Biochemist: The target is the CSD domain of human calcium-regulated heat-stable protein 1.

Target sequence: VYKGVCKCFCRSKGHGFITPADGGPDIFLHISDVEGEYVPVEGDEVTYKMCSIPPKNEKLQAVEVVIT

Starting minibinder sequence: SEREQIEAARRLARRAVRKLRAYIRRLRKDGESFELVEAGLLSVGEYFDRWLLGYYEEYRSRALRDILEGYRRAFREILEELRRSQ

In silico complex, binder last:
């Protein structure tokens, strides 16, 4: 489980990015991977797991995102 | 395996319908404009459609086609409900 901060979230597109607490590049966040009915906003502290994006598995996205 | 992919796709389709409805409900509760809520529904709906289509394109089984079509019907129903509520 990783920690990060929601960098941005676009409601009309249903996605955004997380800035990882441990550094590294921003991680893609889609609303479909946020637990519950909460919609992330900039500044939210989150926990998440990472998953490869099929079929190429060259990029990562956040899954099981929980706003803390 | 094909069986595992069918089960995964079925779970995704059920989850997708629940998430679409929850997302719309939250955006409306927050007072977002109809235009924004509709855009969000279309964008998130397309995201799920692409994933389910991917399952069908991998194996092209009748079961995966039925799952995809069932999702598309549910999505259309949700979209129609939103547009009627304007």
């Amino acid at each position: 489980v990783y920690k990060g901060v929601c960098k941005c979230f676009c409601r009309s597109k249903g996605h955004g990015f997380i800035t990882p607490a441990d550094g590294g590049p921003d991680i893609f966040l889609h609303i479909s991977d946020v637990e519950g009915e909460y919609v992330p906003v900039e500044g939210d502290e989150v926990t998440y797991k990472m998953c490869s994006i099929p079929p190429k598995n060259e990029k990562l996205q956040a899954v099981e995102v929980v706003i803390t | 395996s094909e069986r595992e992919q069918i089960e995964a796709a079925r779970r995704l389709a059920r989850r997708a319908v629940r998430k679409l409805r929850a997302y719309i409900r939250r955006l409306r509760k927050d007072g977002e404009s109809f235009e924004l809520v509709e855009a969000g529904l279309l964008s998130v709906g397309e995201y799920f459609d692409r994933w389910l289509l991917g399952y069908y394109e991998e194996y092209r089984s009748r079961a995966l086609r039925d799952i995809l079509e069932g999702y598309r019907r549910a999505f259309r129903e949700i979209l129609e409900e939103l547009r009627r509520s304007q």

Structural biologist: All the structures and binding effects here come from computation rather than measurement.

Biochemist: Tighter or looser binding after A39H?

Structural biologist: Looser, by prediction. The binder's Ala39, in helix 2, rests against target Ser12. Histidine keeps that contact and adds a hydrogen bond to the serine's backbone, so the contacts don't explain the loss. Perhaps a small side chain fits better there. The starting design stays.

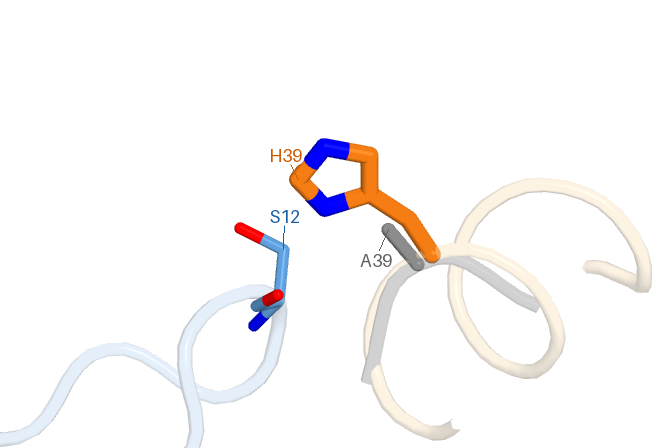
A39H beside target Ser12, with the old side chain in gray, the new one in orange and the target in blue. Only one of the repeated predictions is pictured each time, with dashes for its possible hydrogen bonds; the text counts only contacts that most of the models share.

Biochemist: Is binding lower or higher after D30Y+V44M?

Structural biologist: Predicted binding is far lower. In the starting binder, Asp30 in helix 1 forms a salt bridge with target Arg11, and Val44 in helix 2 sits against target His30 and Ile31. The mutant can't be placed reliably on the target. Tyrosine removes a complementary charge and methionine may crowd a snug site, but either could be responsible.

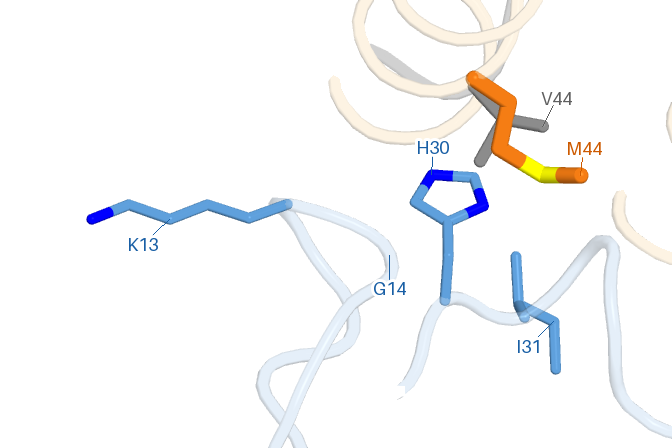
V44M with target Lys13, Gly14, His30 and Ile31.

Biochemist: Does Y23F+V44A make the binder stickier?

Structural biologist: No, far less sticky in the prediction. Binder Tyr23, in helix 1, hydrogen-bonds to the backbone of target Arg11 and lies against target Ile31 and Val39. Phenylalanine lacks the hydroxyl for that bond, while alanine at 44 offers less hydrophobic surface. These losses may compound, though no dependable bound structure emerges to show it.

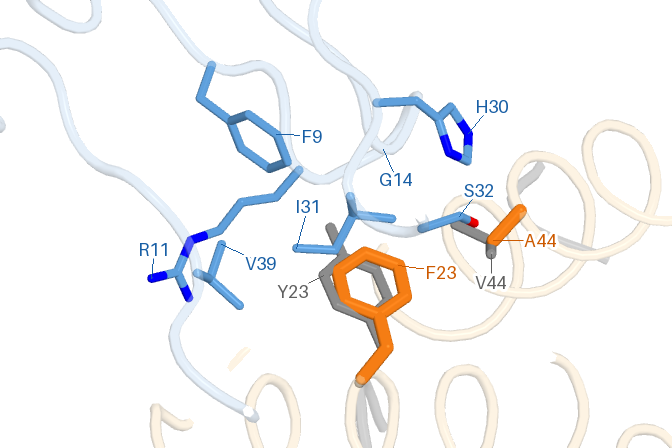
Y23F+V44A amid target residues including Arg11, His30, Ile31 and Val39.

Biochemist: Tighter or looser with S43Q?

Structural biologist: Neither, really, as modelled. Binder Ser43, in helix 2, hydrogen-bonds to the backbone of target Ser12 and touches target Lys13. Glutamine touches both without the bond, and elsewhere binder Glu57 gains a salt bridge with target Lys56. Gains and losses may cancel. The starting sequence remains the best design so far.

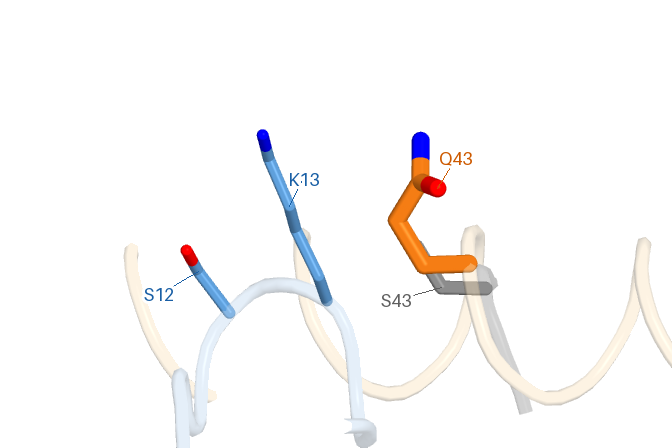
S43Q beside target Ser12 and Lys13.

Biochemist: Is binding lower or higher after R26L+Y47N?

Structural biologist: Lower, the prediction says. Binder Arg26, in helix 1, leans on target Tyr38 and Val39, with its positive charge near target Arg11. Leucine removes that likely repulsion and extends the packing to target Glu37. In helix 2, binder Tyr47 lies against target His30 and Ser32 and hydrogen-bonds to target Gln61. Asparagine bonds to His30 and Ser32 instead. Losing the ring's surface and reach may outweigh those gains, but the two effects aren't separated. Neither substitution is kept.

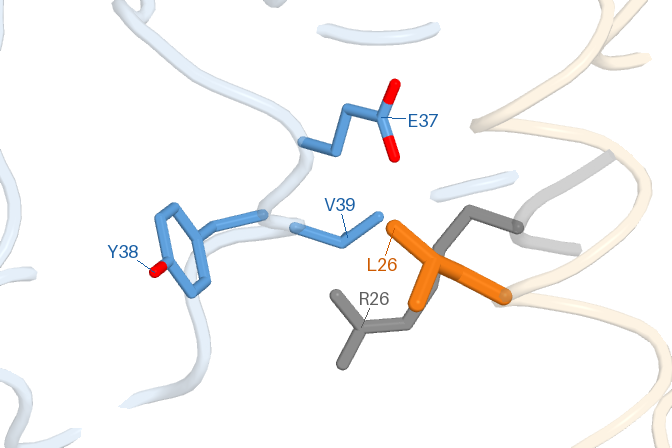
R26L with target Glu37, Tyr38 and Val39.

Biochemist: Does F48H make it stickier?

Structural biologist: Yes, it's predicted to be much stickier. Binder Phe48, in helix 2, simply rests on target Ser32. Histidine keeps a ring there and adds a hydrogen bond, which probably suits the polar serine better. Elsewhere, binder Arg15 gains a salt bridge with target Glu35, and binder Ser43 shifts its hydrogen bond from the backbone of target Ser12 to that of Lys13. This mutant becomes the best design so far.

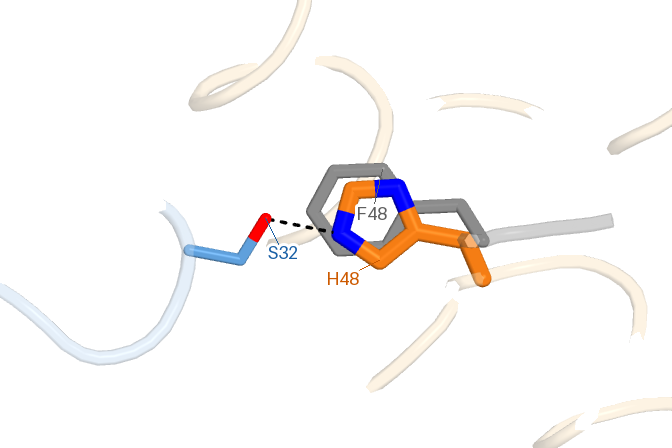
F48H beside target Ser32.

Biochemist: Tighter or looser after adding W51H+Y55W?

Structural biologist: Tighter, as computed. Both sit in binder helix 2. Trp51 lies on target Pro54, whereas His51 contacts target Ile53. Tyr55 has no lasting contact, but Trp55 covers target Pro54 and Pro55. Aromatic faces pack well against proline rings, so the pair plausibly covers this loop more fully, though neither earns the credit alone. Both carry forward with F48H.

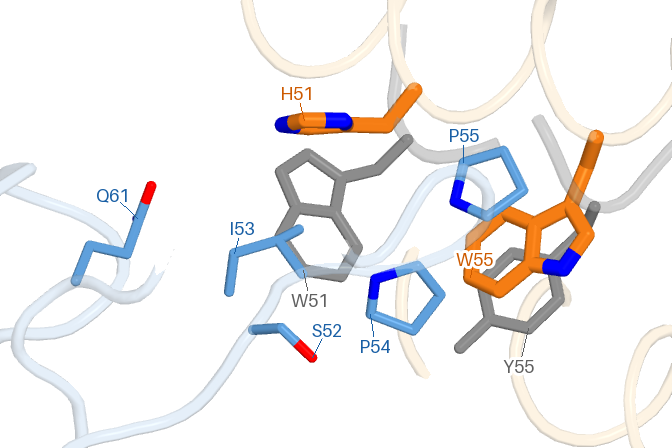
W51H+Y55W with target residues including Ile53, Pro54 and Pro55.

Biochemist: Is binding lower or higher after E32D?

Structural biologist: Neither; predicted binding is essentially the same. Binder Glu32, in the loop between helices 1 and 2, forms a salt bridge with target Arg11, and the shorter aspartate does too. Either length seems able to deliver the charge. Glu32 stays.

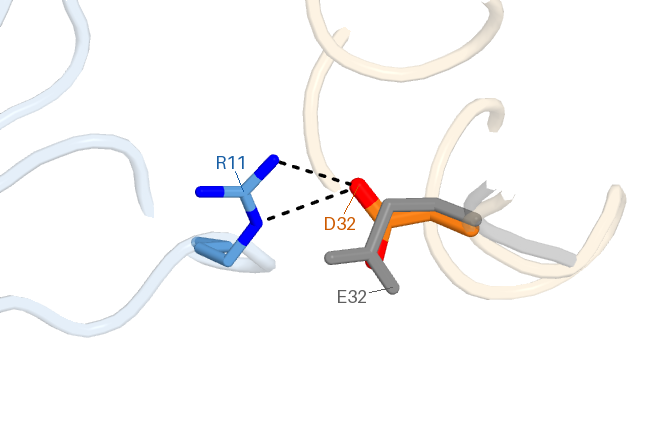
E32D beside target Arg11.

Biochemist: Does Y23F+H48L make the binder stickier?

Structural biologist: No, it's expected to be less sticky. Binder Phe23 still nestles against target Gly14, Ile31 and Val39, but touches target Arg11 without bonding to its backbone. Binder Leu48 only grazes target Ser32, where histidine makes a hydrogen bond. Hydrophobic contact seems a poor replacement for these bonds, although I can't divide the loss between them. Tyr23 and His48 stay.

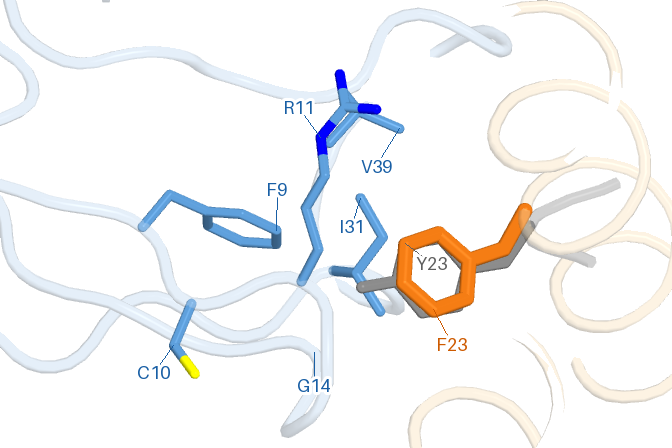
Y23F amid target residues including Arg11, Gly14, Ile31 and Val39.

Biochemist: Tighter or looser after L27Y+S43L?

Structural biologist: Far looser, by prediction. In the best design so far, binder Leu27 in helix 1 lies along target Arg11, while binder Ser43 bonds to the backbone of target Ser12 and touches Lys13. The mutant has no trustworthy bound arrangement, so its contacts are unknown. Both replacements are bulkier and may crowd the same target loop, and leucine also lacks serine's hydroxyl. Neither is kept.

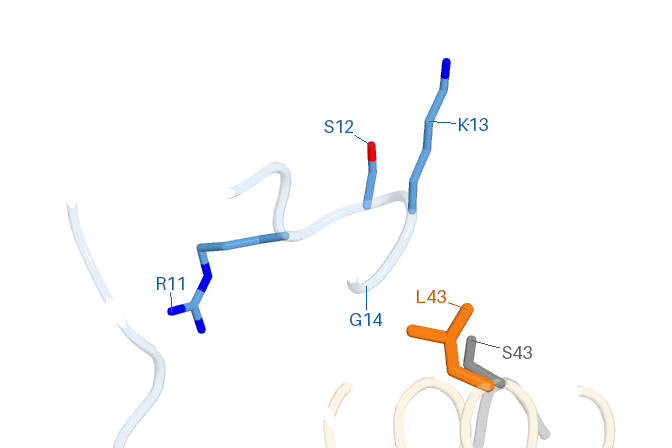
S43L with target Arg11, Ser12, Lys13 and Gly14, the old binder superimposed on the new pose.

Biochemist: Is binding lower or higher after R26H?

Structural biologist: Neither; it's computed to be about the same. Like arginine, histidine at binder position 26 hydrogen-bonds to the backbone of target Glu37 and touches target Val39. It removes the positive charge near target Arg11 but gives up contact with target Tyr38, possibly an even trade. Arg26 stays.

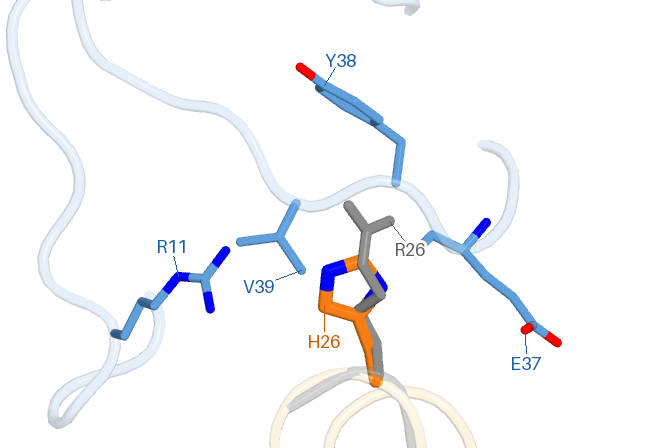
R26H with target Arg11, Glu37, Tyr38 and Val39.

Biochemist: Does L12F+G54D make it stickier?

Structural biologist: Yes, stickier as modelled. Binder Leu12, in helix 1, makes no consistent contact, and phenylalanine only brushes target Ile53. In helix 2, binder Gly54 hardly reaches target Pro55, whereas aspartate sits against both Pro55 and Lys56. A negative charge near that lysine may help, though no salt bridge appears, and replacing glycine may steady the helix. Neither substitution is isolated, and both join the best design so far.

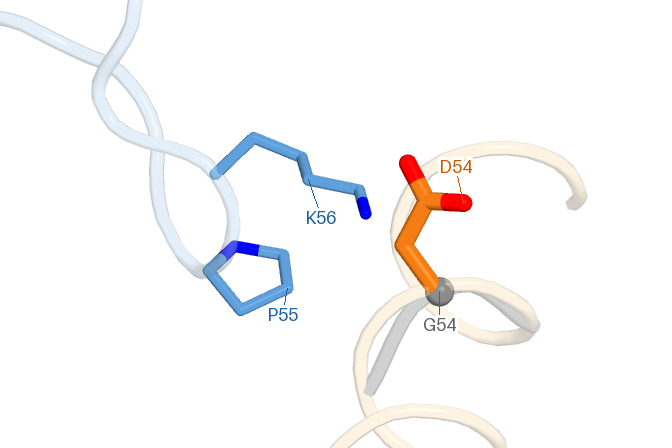
G54D beside target Pro55 and Lys56.

Biochemist: Tighter or looser after Y23E+H48S?

Structural biologist: Much looser in the prediction, which finds no convincing placement for the mutant. Binder Tyr23 and His48 supply hydrogen bonds to the target's Arg11 backbone and Ser32, respectively. Glutamate would replace the tyrosine ring with a charge beside hydrophobic target Ile31 and Val39, while serine may be too short to make histidine's bond. Either could hurt, and neither is kept.

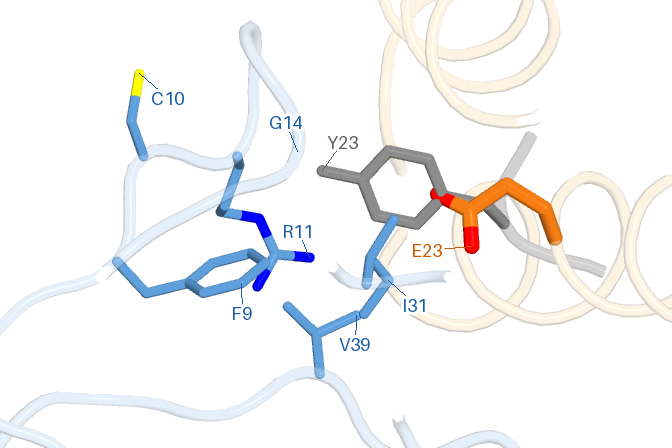
Y23E amid target residues including Arg11, Gly14, Ile31 and Val39.

Biochemist: Is binding lower or higher after A8E?

Structural biologist: Neither; expected binding is essentially unchanged. Binder Ala8, in helix 1, has no persistent contact, while glutamate reaches target Pro54. Proline offers no partner for the charge, which may be why the added contact brings no clear benefit. Ala8 stays.

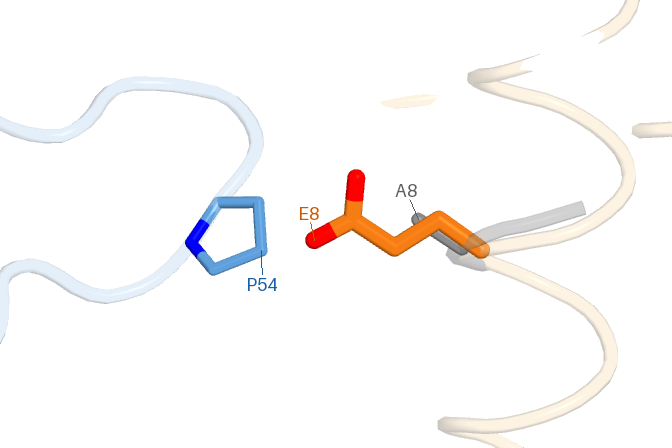
A8E beside target Pro54.

Biochemist: Does R15Q+S43Y make the binder stickier?

Structural biologist: No, about equally sticky by prediction. Binder Arg15, in helix 1, bonds to the backbone of target Ser32 and forms a salt bridge with target Glu35; glutamine loses both. Tyrosine at binder position 43 still touches target Lys13 but loses serine's bond to its backbone. The contacts don't explain why these losses cost so little. Neither substitution carries forward.

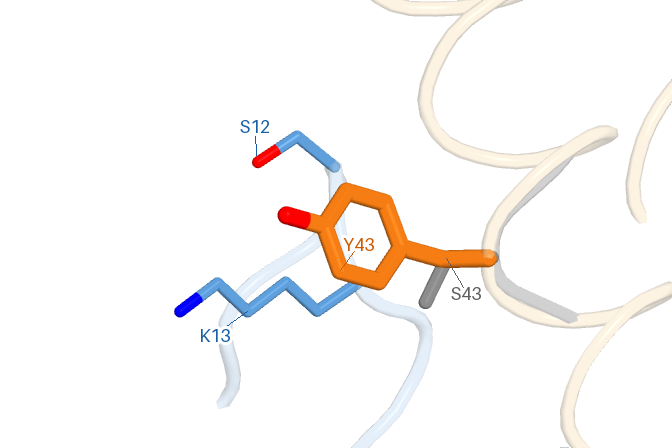
S43Y beside target Ser12 and Lys13.

Biochemist: Which design is best overall?

Structural biologist: The one carrying L12F+F48H+W51H+G54D+Y55W. It's predicted to bind far better than the starting design, and its interface is modelled with confidence.

Final sequence: SEREQIEAARRFARRAVRKLRAYIRRLRKDGESFELVEAGLLSVGEYHDRHLLDWYEEYRSRALRDILEGYRRAFREILEELRRSQ

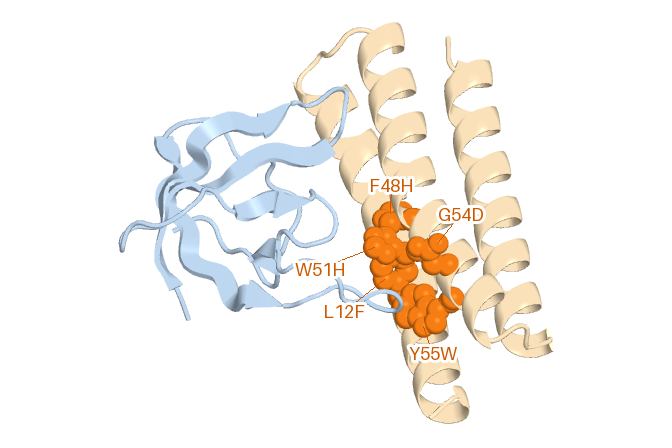
The whole final complex, with the target in pale blue, the binder in pale orange and the side chains that differ from the start as orange spheres.

Biochemist: What does this target want from a binder?

Structural biologist: The predictions favor packing combined with well-placed hydrogen bonds. The clearest case is histidine at binder position 48, bonding to target Ser32. The favored design also keeps Tyr23 against target Ile31 and Val39 with a bond to the Arg11 backbone, Val44 against target His30 and Ile31, and Tyr47 reaching target Gln61. Every mutant that changes those three binder residues fares worse, though always with two substitutions at once.

Around that center, the binder's acidic Asp30 and Glu32 pair with target Arg11, with aspartate serving equally at 32, and binder Arg25 pairs with target Glu37. Along the target loop from Ile53 to Lys56, the predictions favor fuller coverage, from binder His51 together with Trp55, and Asp54 together with Phe12.

They disfavor histidine at binder position 39, and the paired changes that strip hydrogen bonds from 23 and 48, enlarge 27 and 43, or remove the acid at 30 while lengthening 44. Binder positions 8, 26 and 43 tolerate some variation, but an extra contact or the removal of a nearby like charge doesn't necessarily improve predicted binding.